# Mutating a minibinder against a calcineurin-like phosphoesterase

The starting design is an 83-residue minibinder that rests its first and third helices, plus a loop, against surface loops of its target, a calcineurin-like phosphoesterase domain-containing protein from Halomonadaceae.

Target sequence: MLIAHLSDLHLFTERSETGEARADIAQVVESIIADLLTLNPLPDIVAISGDLADGGSEEDYQLIRHLLAPLPMPILAVPGNHDRREAMRRVLGNQLAGLEVGEFMQSRIDTHGITLLGLDSVVEGEARGALCNTRLAWLEKQLQHTQPVTFLVLHHPPFMTGNPHWDPYSLIDGGERFMKIISGSPKRILCGHIHQPFHTYWGGHYGGIAGSPAFQYNLAPGSVTVPTPCEVPYCYPLHDCKPDGSVIVHLRHVT

Starting design: GVNMELSRVFIFLVHTPGWPTAEKLEAAREVLERLQREVRRNRAEDRDRDRDREREYREQLDIIEDLQEKVEKLQKRLREKAQ

Modelled complex:
């Protein structure tokens, strides 16, 4: 069972005045999609942990729909702080697997001994994230019945990255309740937002952050240097879920 | 410190969704001017600074100038949209 983890695509049709996404990001994402299609076996699921669009216009989501169209497998996606729920649901809703109806863009897929839960951590108008009581009640109900291996996908990390610039903009509210709700059995938490790959063991759970093909940071642990985008090679995680319940994370580079 | 305040302005401008209000942009502009004066004063007072400290001051000033340019572009665009 193979899960590809993408994040922070920051696709746009019109570049914002402060945007840091590379001008050719649409071509870069096209190359990533092509690379996924070369895999044998193909990924069984693509999980996208938010910031699909840079500005969140309907035109942005129409571009995203076009670029994702060649993928034959289910796509689970959650919004990030750059996404707009209404436009994302309107344009991508029929393309995204497992999406629940309602205010928040939360989702569930059960397949091949795996449960994936998409969580909507967006606080409109803010870079930081939150899980309110309504979103957490949904999660608690979903966790009553899960497959042996459970993935939780959300844009904002509930765990600290160890970077003092980013940690104040993580999942600021609801993280303690979230940790209590997910306790009991190990979960695998997939995030974005930071634009720099991270791996951690947090509260008995695996935590991973995918990088961004649009722009990345390369901060050292504990650095107080101002984060500025830099040129580093892009890779995306592939989660190889084995029959014995173990998961092997591969870092796939796209040239 | 200076770097933490600079990163907050950067995150506000680059990683906050939607259009900032004219008030928030002016607040960011004022913070950047204050930090610029502070870095220039700190550099002038650090008379025995080594090569690494000098590079740090230069990098801080370069980041400030880049952020000032971003704020100016957004303020100009907001004035144009109001017409």
């Amino acid at each position: 069972m193979l899960i590809a983890h993408l994040s922070d695509l920051h696709l746009f049709t019109e570049r914002s005045e402060t945007g840091e996404a590379r001008a050719d990001i649409a071509q870069v994402v096209e190359s990533i999609i092509a690379d996924l299609l070369t895999l044998n076996p193909l990924p069984d699921i693509v999980a996208i942990s938010g910031d699909l669009a840079d500005g969140g216009s309907e035109e942005d989501y129409q571009l995203i729909r076009h670029l994702l169209a060649p993928l034959p497998m289910p796509i689970l996606a959650v919004p990030g702080n750059h996404d707009r729920r209404e436009a994302m649901r309107r344009v991508l809703g029929n393309q995204l697997a497992g999406l629940e109806v309602g205010e928040f863009m939360q989702s569930r897929i059960d397949t091949h001994g795996i449960t994936l839960l998409g969580l909507d951590s967006v606080v409109e108008g803010e870079a930081r994230g939150a899980l309110c009581n309504t979103r957490l009640a949904w999660l608690e109900k979903q966790l009553q019945h899960t497959q042996p291996v459970t993935f939780l996908v959300l844009h904002h990390p509930p765990f600290m990255t160890g970077n003092p610039h980013w940690d104040p903009y993580s999942l600021i509210d609801g993280g303690e309740r979230f940790m209590k709700i997910i306790s009991g059995s190990p979960k695998r938490i997939l995030c974005g937002h930071i634009h720099q790959p991270f791996h951690t063991y947090w509260g008995g759970h695996y935590g991973g952050i995918a990088g961004s093909p649009a722009f990345q940071y390369n901060l050292a642990p504990g650095s107080v240097t101002v984060p500025t985008p830099c040129e580093v090679p892009y890779c995306y995680p592939l989660h190889d879920c084995k029959p014995d319940g173990s998961v092997i994370v591969h870092l796939r580079h796209v040239t | 410190g200076v770097n933490m305040e600079l990163s907050r302005v950067f995150i506000f401008l680059v990683h906050t969704p939607g259009w900032p209000t004219a008030e928030k942009l002016e607040a960011a502009r004022e913070v950047l001017e204050r930090l610029q004066r502070e870095v220039r004063r700190n550099r002038a007072e650090d008379r025995d600074r080594d090569r690494d400290r000098e590079r740090e001051y230069r990098e801080q000033l370069d980041i400030i100038e880049d952020l000032q340019e971003k704020v100016e572009k957004l303020q100009k665009r907001l004035r144009e949209k109001a017409q």

On the binder's helix 1, Phe10 lies against target Tyr217 and Pro229, while His15 sits among target Trp166, His195 and Phe215. On helix 3, Lys70 and Arg77 form salt bridges with target Glu20 and Glu17, respectively.

All structures and binding effects here are computed and would need confirming by experiment. Mutations are made in the template, the best binder so far.

## Ser7Tyr and Arg8Leu

In helix 1, Ser7 hydrogen-bonds to target His165 and touches Pro227, while binder Arg8 grazes target Tyr169. True or false: Ser7Tyr with Arg8Leu strengthens binding.

False; predicted binding gets much weaker. The design has no reliable placement on the target. Tyrosine may crowd position 7, though either mutation could be responsible.

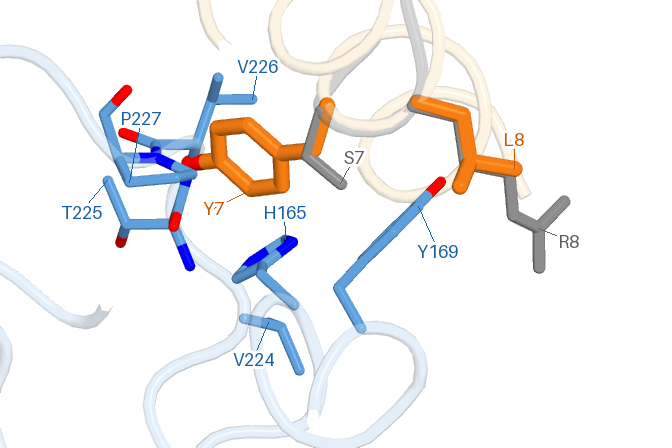
Ser7Tyr and Arg8Leu overlaid on the earlier pose, with old side chains gray, new ones orange and target residues, including His165, Tyr169 and Pro227, blue. The close-ups each come from a single predicted structure, whose polar contacts are dashed; the text counts only contacts that most of the models share.

## Leu74Arg and Arg77Tyr

In helix 3, Leu74 rests on target Glu17 and Thr18, and binder Arg77 pairs with that glutamate. Does Leu74Arg with Arg77Tyr make a stronger binder than the template, or a weaker one?

A far weaker one, as predicted. No trustworthy pose emerges, but a plausible cost is the Arg77 salt bridge, which tyrosine cannot form.

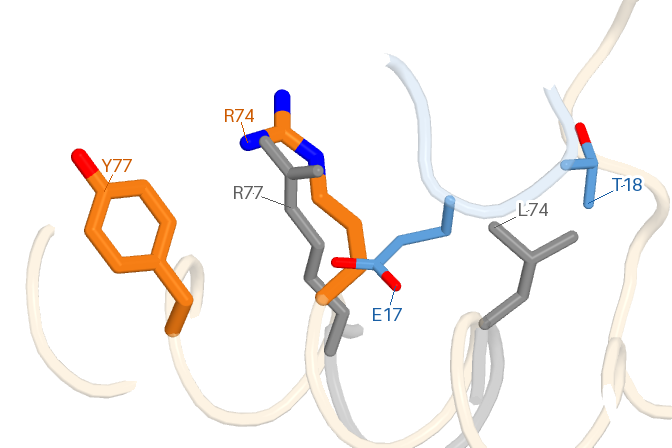
Leu74Arg and Arg77Tyr overlaid on the earlier pose beside target Glu17 and Thr18.

## Pro17Gly and Leu74Val

The binder's loop residue Pro17 touches target Asn81, Gly125 and Glu126; its Leu74 touches target Glu17 and Thr18. How does Pro17Gly with Leu74Val rate?

Beneficial, by prediction, and this design becomes the template. Both smaller residues only brush the target, but binder Thr16 now meets target Gly125 and Glu126, and binder Leu13 settles on target Thr18. Trimming may let these neighbours fit more closely.

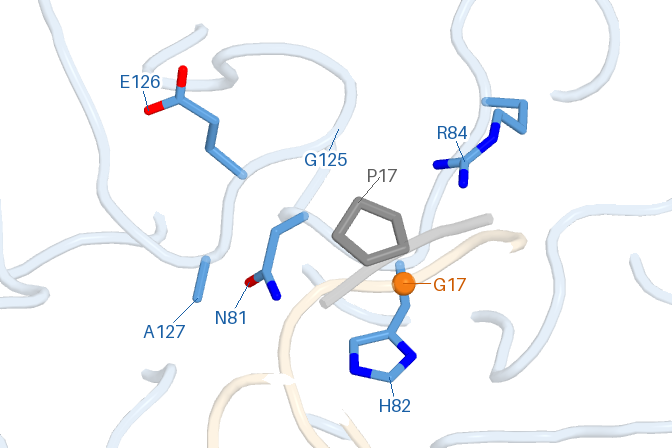
Pro17Gly near target Asn81, His82, Arg84 and Gly125.

## Pro20His and Lys73Arg

Pro20, in the binder's loop, has no lasting target contact, while Lys73 in helix 3 leans on target Glu17. Is Pro20His with Lys73Arg an upgrade?

Yes, a predicted upgrade, and both mutations join the template. Arg73 adds a salt bridge to target Glu17 and a hydrogen bond to its backbone. Binder His20 only skims target Thr18, but binder Trp19 now lies against target Arg84, Glu124 and Gly125, while binder Thr16 loses its recent packing. Charge pairing, a repositioned loop or both could explain the gain.

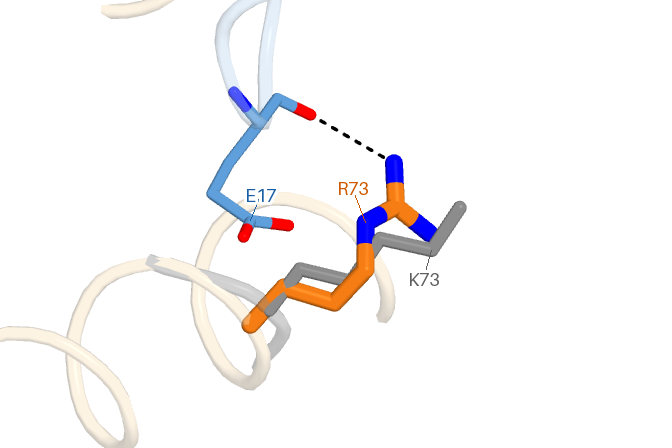
Lys73Arg beside target Glu17.

## Met4Val and Thr16Arg

Met4, in helix 1, covers target Pro164 and His165. The binder's loop residue Thr16 lightly touches target Asn81, His82, Gly125 and Ala127. If we introduce Met4Val and Thr16Arg, does binding go down?

Yes, predicted binding drops. Arg16 makes the same faint contacts, and Val4 hardly reaches target His165, suggesting that valine is too short to replace methionine.

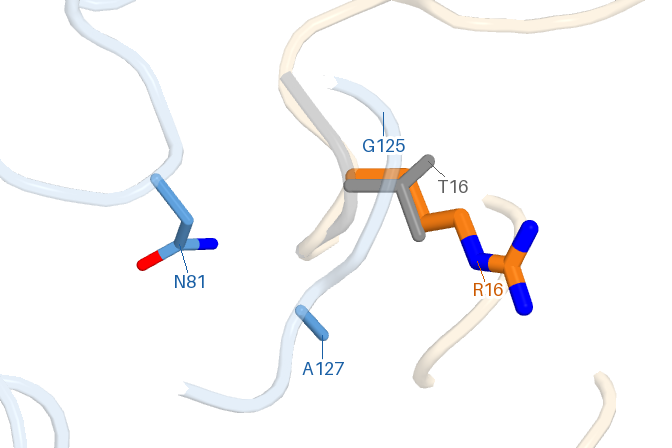
Thr16Arg near target Asn81, Gly125 and Ala127.

## His15Gln and Trp19Asp

Binder His15 nestles among target Trp166, His195, Phe215 and Tyr217, hydrogen-bonding to the last and, through its backbone, to target Asn81. Binder Trp19 covers target Arg84, Glu124 and Gly125. Does His15Gln with Trp19Asp enhance binding?

No, it sharply reduces predicted binding, leaving no dependable pose. Losing two rings probably removes important packing, though their shares cannot be separated.

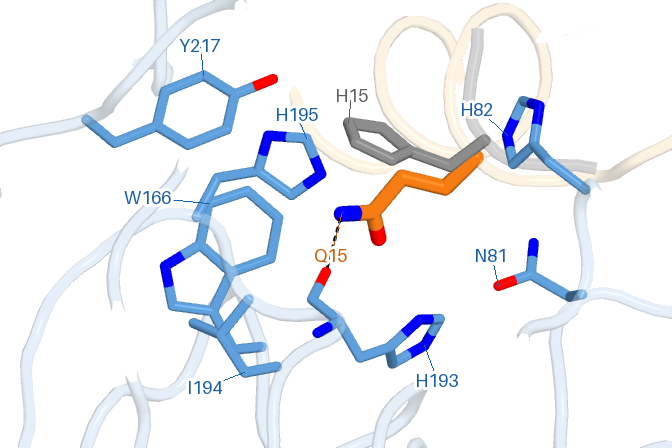
His15Gln among target Asn81, Trp166, His195 and Tyr217.

## Met4Leu and Val74Tyr

Met4 rests on target Pro164 and His165, and binder Val74 grazes target Glu17 and Thr18. True or false: Met4Leu with Val74Tyr strengthens binding.

False; modelled binding gets weaker. Leu4 keeps methionine's partners, and Tyr74 hydrogen-bonds to the backbone of target Glu17. However, binder Leu13 and Lys70 lose their hold on target Thr18, so the bulky tyrosine may displace more than it adds.

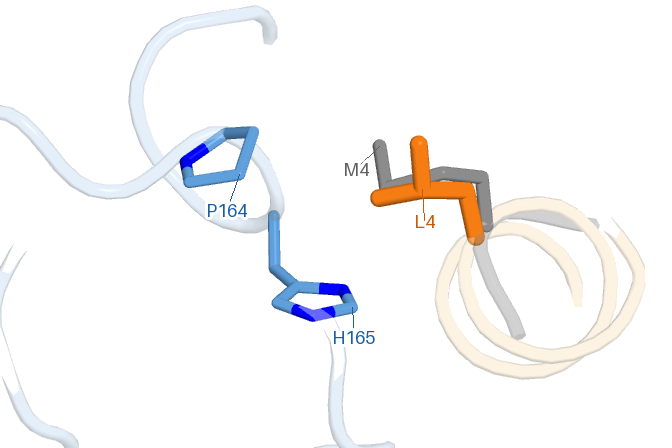
Met4Leu beside target Pro164 and His165.

## Met4His and Gly18Gln

Gly18, in the binder's loop, brushes target Arg84, while binder Met4 lies on target Pro164 and His165. Is the design with Met4His and Gly18Gln stronger or weaker than the template?

Weaker, by prediction. Gln18 reaches target Gly55, but binder His4 barely meets methionine's partners, and binder Ser7 slips off target Pro227. Looser packing along helix 1 may outweigh the new contact.

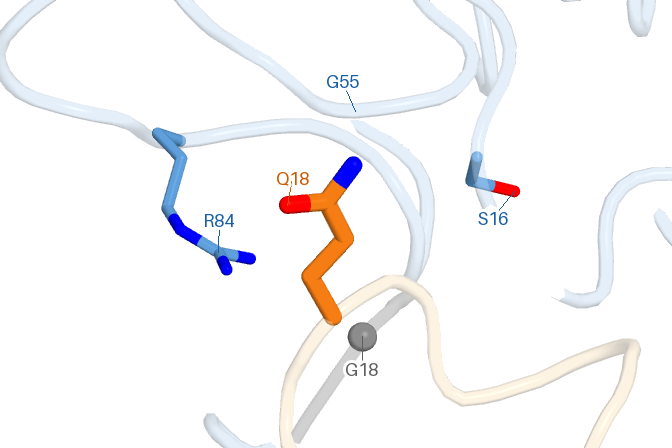
Gly18Gln near target Ser16, Gly55 and Arg84.

## Met4Phe and Trp19Tyr

Met4 contacts target Pro164 and His165; binder Trp19 contacts target Arg84, Glu124 and Gly125. How would you rate Met4Phe with Trp19Tyr?

Most likely neutral for predicted binding, so the template stays. Both keep the old partners, with Phe4 also reaching target Val224 and Tyr19 hydrogen-bonding to target Arg84. Both sites seem to accept a large replacement that preserves packing.

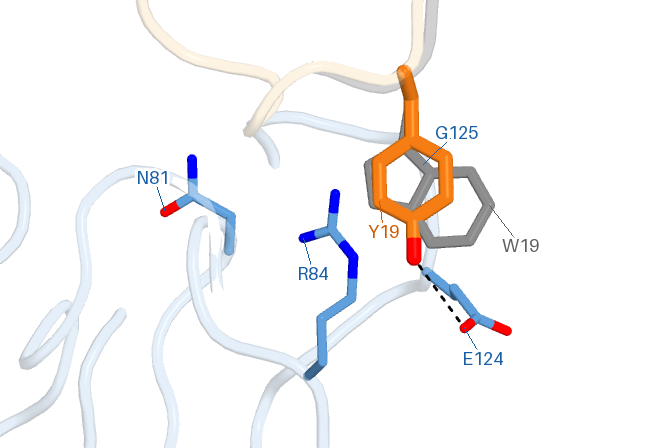
Trp19Tyr beside target Arg84, Glu124 and Gly125.

## Phe10Tyr and Val74Leu

Phe10 sits against target Tyr217 and Pro229, while binder Val74 skims target Glu17 and Thr18. Is Phe10Tyr with Val74Leu an upgrade?

No, more of a predicted sidegrade, and it is not kept. Tyr10 hydrogen-bonds to target Tyr217 but leaves Pro229, and binder Leu74 fits more snugly than valine. Binder Leu13 and Val14 lose packing on target Thr18 and Phe215, respectively, so gains and losses may cancel.

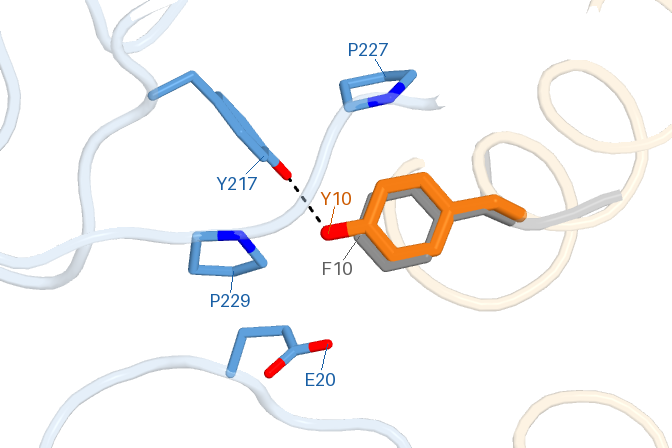
Phe10Tyr near target Tyr217, Pro227 and Pro229.

## Trp19Phe and Arg73Lys

Trp19 spans target Arg84, Glu124 and Gly125, and binder Arg73 holds target Glu17 by a salt bridge and a hydrogen bond. If we introduce Trp19Phe and Arg73Lys, does binding go down?

No, computed binding holds steady, and the template is unchanged. Phe19 retains target Arg84 and Gly125, while binder Lys73 merely rests on target Glu17. Arginine's extra bonds thus appear dispensable, hinting that the earlier gain owed something to the loop.

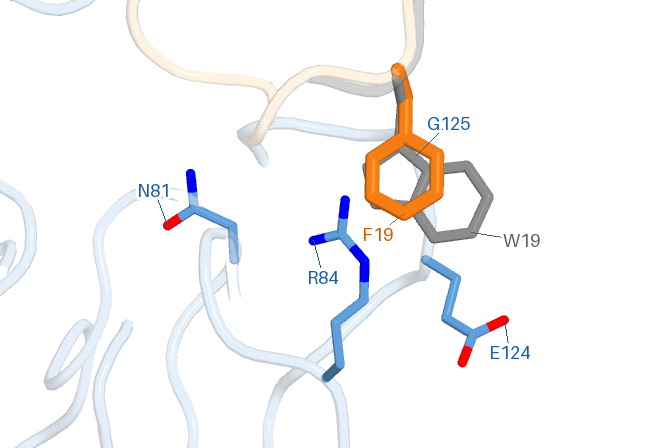
Trp19Phe beside target Arg84, Glu124 and Gly125.

## Ser7Tyr and Phe10Leu

Ser7 hydrogen-bonds to target His165 and touches Pro227; binder Phe10 meets target Tyr217 and Pro229. Does Ser7Tyr with Phe10Leu enhance binding?

No, it greatly reduces predicted binding. Tyr7 contacts target His165, Tyr169 and Pro227, but binder Met4 loses its packing, and Leu10 only grazes target Val226 and Pro227. Both designs with Ser7Tyr fare badly, consistent with a bulky side chain pushing helix 1 away.

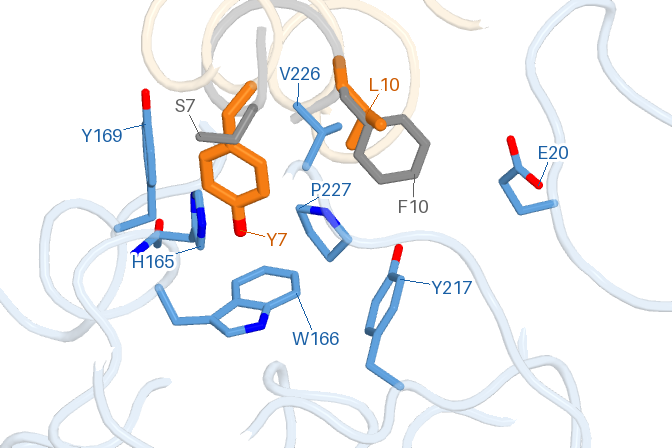
Ser7Tyr and Phe10Leu near target His165, Tyr169, Tyr217 and Pro227.

## Phe10Ile and Val14Leu

Phe10 lies on target Tyr217 and Pro229. Further along helix 1, Val14 touches target Glu20 and Phe215, and its backbone hydrogen-bonds to target His82. Does Phe10Ile with Val14Leu give a stronger binder or a weaker one?

A weaker one, as modelled. Ile10 loses both of the ring's partners, Leu14 trades target Phe215 for Thr18, and binder His15 parts from target His195. Position 10 seems to need an aromatic ring to reach target Tyr217, though Leu14 may also contribute.

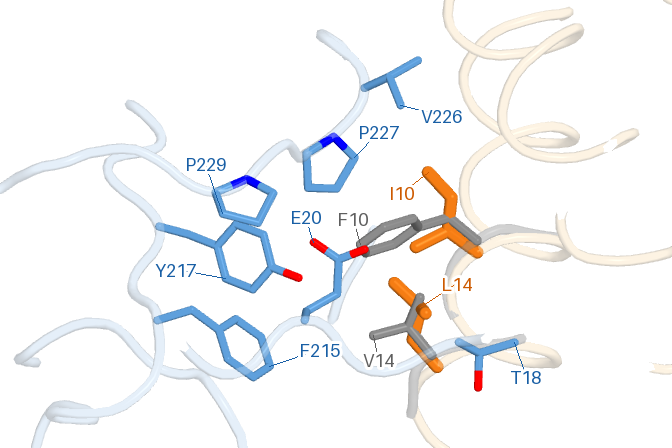
Val14Leu and Phe10Ile near target Thr18, Glu20, Phe215 and Tyr217.

## Met4Glu and Lys70Arg

Met4 covers target Pro164 and His165. In helix 3, Lys70 touches target Thr18 and pairs with target Glu20. How does Met4Glu with Lys70Arg rate?

Most likely harmful, according to the prediction. Arg70 keeps the salt bridge but leaves target Thr18, and binder Arg73 loosens on target Glu17 as binder Arg77 moves against it. Binder Glu4 scarcely touches target His165; a charged group probably suits this packing site poorly.

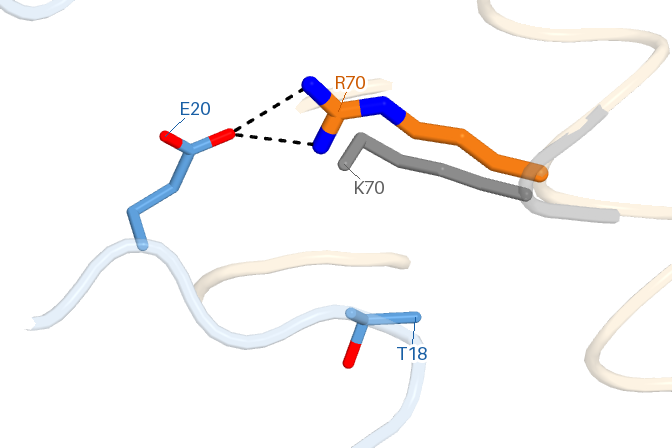
Lys70Arg beside target Thr18 and Glu20.

## Ser7Gly and Gly17Pro

Ser7 hydrogen-bonds to target His165 and touches Pro227, while the backbone of binder Gly17 hydrogen-bonds to target Arg84. Is Ser7Gly with Gly17Pro an upgrade?

Yes, a computed upgrade, and this becomes the template. Gly7 makes only faint contacts, and the restored Pro17 rests on target His82. Binder Met4 gains target Val224, binder Thr16 gains target Glu126, and binder His15 replaces Val14 in hydrogen-bonding to target His82.

Glycine may let helix 1 sit closer. Position 17 has changed in both directions in improved designs, so neither residue is clearly preferable there.

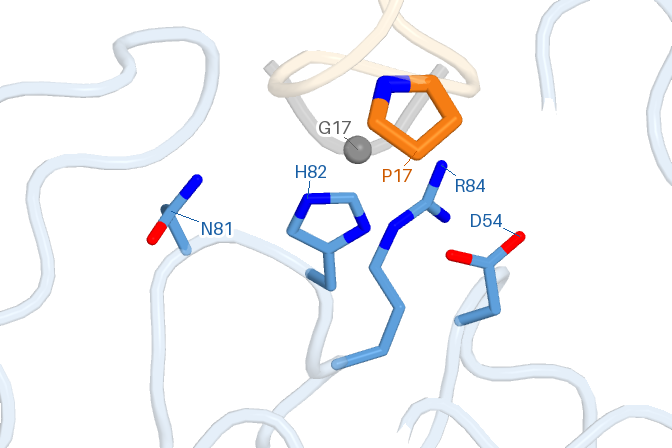
Gly17Pro near target Asp54, Asn81, His82 and Arg84.

## Phe10Val and Thr16Tyr

Phe10 contacts target Tyr217 and Pro229, and binder Thr16 now lies on target Glu126 and Ala127. If we introduce Phe10Val and Thr16Tyr, does binding go down?

Yes, predicted binding drops steeply. Val10 only brushes target Val226 and Pro227. Binder Tyr16 meets target Ala127 and Tyr169, but binder His15 loses its bond to target His82, and binder Trp19 leaves target Arg84 and Glu124. The missing ring and a disturbed loop may both matter.

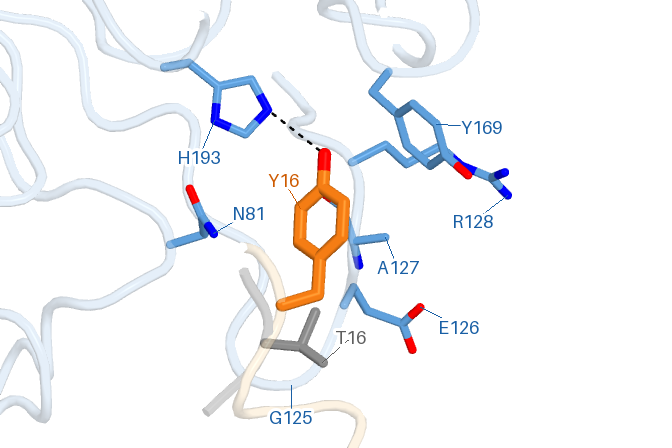
Thr16Tyr near target Glu126, Ala127 and Tyr169.

## Met4Asn and Trp19Leu

Met4 spans target Pro164, His165 and Val224; binder Trp19 spans target Arg84, Glu124 and Gly125. Does Met4Asn with Trp19Leu enhance binding?

No, expected binding is much reduced. Asn4 hardly reaches target His165, and binder Leu19 keeps only target Gly125. The replacements probably leave too much of both patches uncovered.

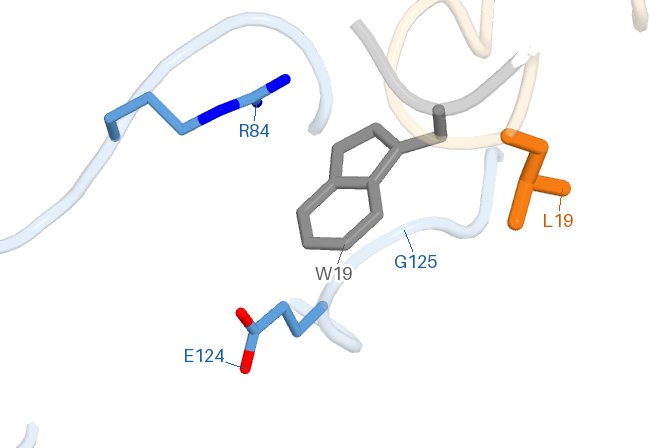
Trp19Leu beside target Arg84, Glu124 and Gly125.

## Leu6Phe and Arg77Glu

Leu6, in helix 1, leans on target Val226, and binder Arg77 forms a salt bridge with target Glu17. True or false: Leu6Phe with Arg77Glu strengthens binding.

False; predicted binding gets far weaker. Without a reliable pose, contacts cannot explain why, but Glu77 would plausibly repel target Glu17, and phenylalanine might crowd helix 1.

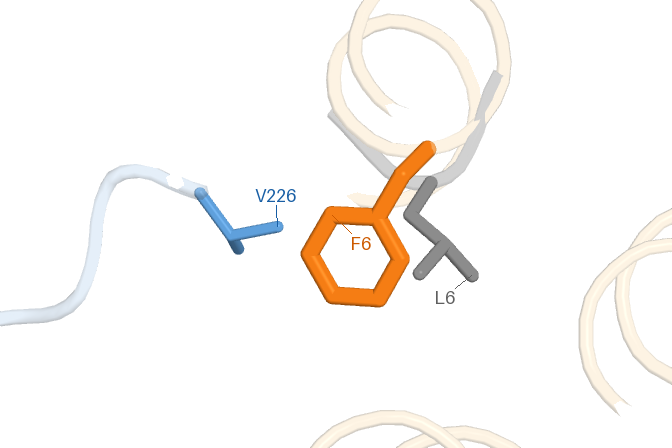
Leu6Phe beside target Val226.

## The best design and what this target favors

The best design is the template produced by Ser7Gly and Gly17Pro: GVNMELGRVFIFLVHTPGWHTAEKLEAAREVLERLQREVRRNRAEDRDRDRDREREYREQLDIIEDLQEKVERVQKRLREKAQ

It differs from the start by Ser7Gly, Pro20His, Lys73Arg and Leu74Val. It is predicted to bind far better, with a confidently modelled interface.

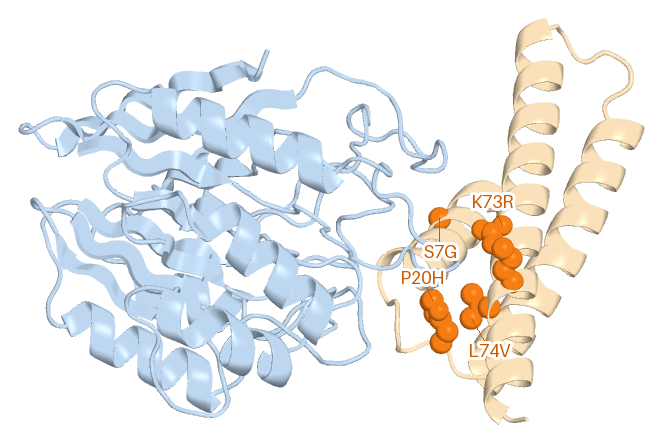
The whole final complex, with the target pale blue, the binder pale orange and side chains that differ from the start as orange spheres.

Because the mutations come in pairs, preferences at single positions are inferences. On helix 1, the predictions favor a large nonpolar residue such as methionine or phenylalanine at position 4, a tiny one at 7 and an aromatic ring at 10. They favor keeping Val14, and His15 in the target's aromatic cluster, with binder Asn3, Leu6, Ile11 and Leu13 supplying further contacts.

In the binder's loop, they favor threonine over the bulkier residues tried at 16, and an aromatic residue at 19 against target Arg84 and Gly125. On helix 3, they favor positive charges facing the target's glutamates: Lys70, lysine or arginine at 73, and Arg77, with valine or leucine at 74.

The predictions argue against bulk at 7, short or polar residues at 4, tyrosine or arginine at 74, removing the rings at 10, 15 and 19, and losing the positive charge at 77.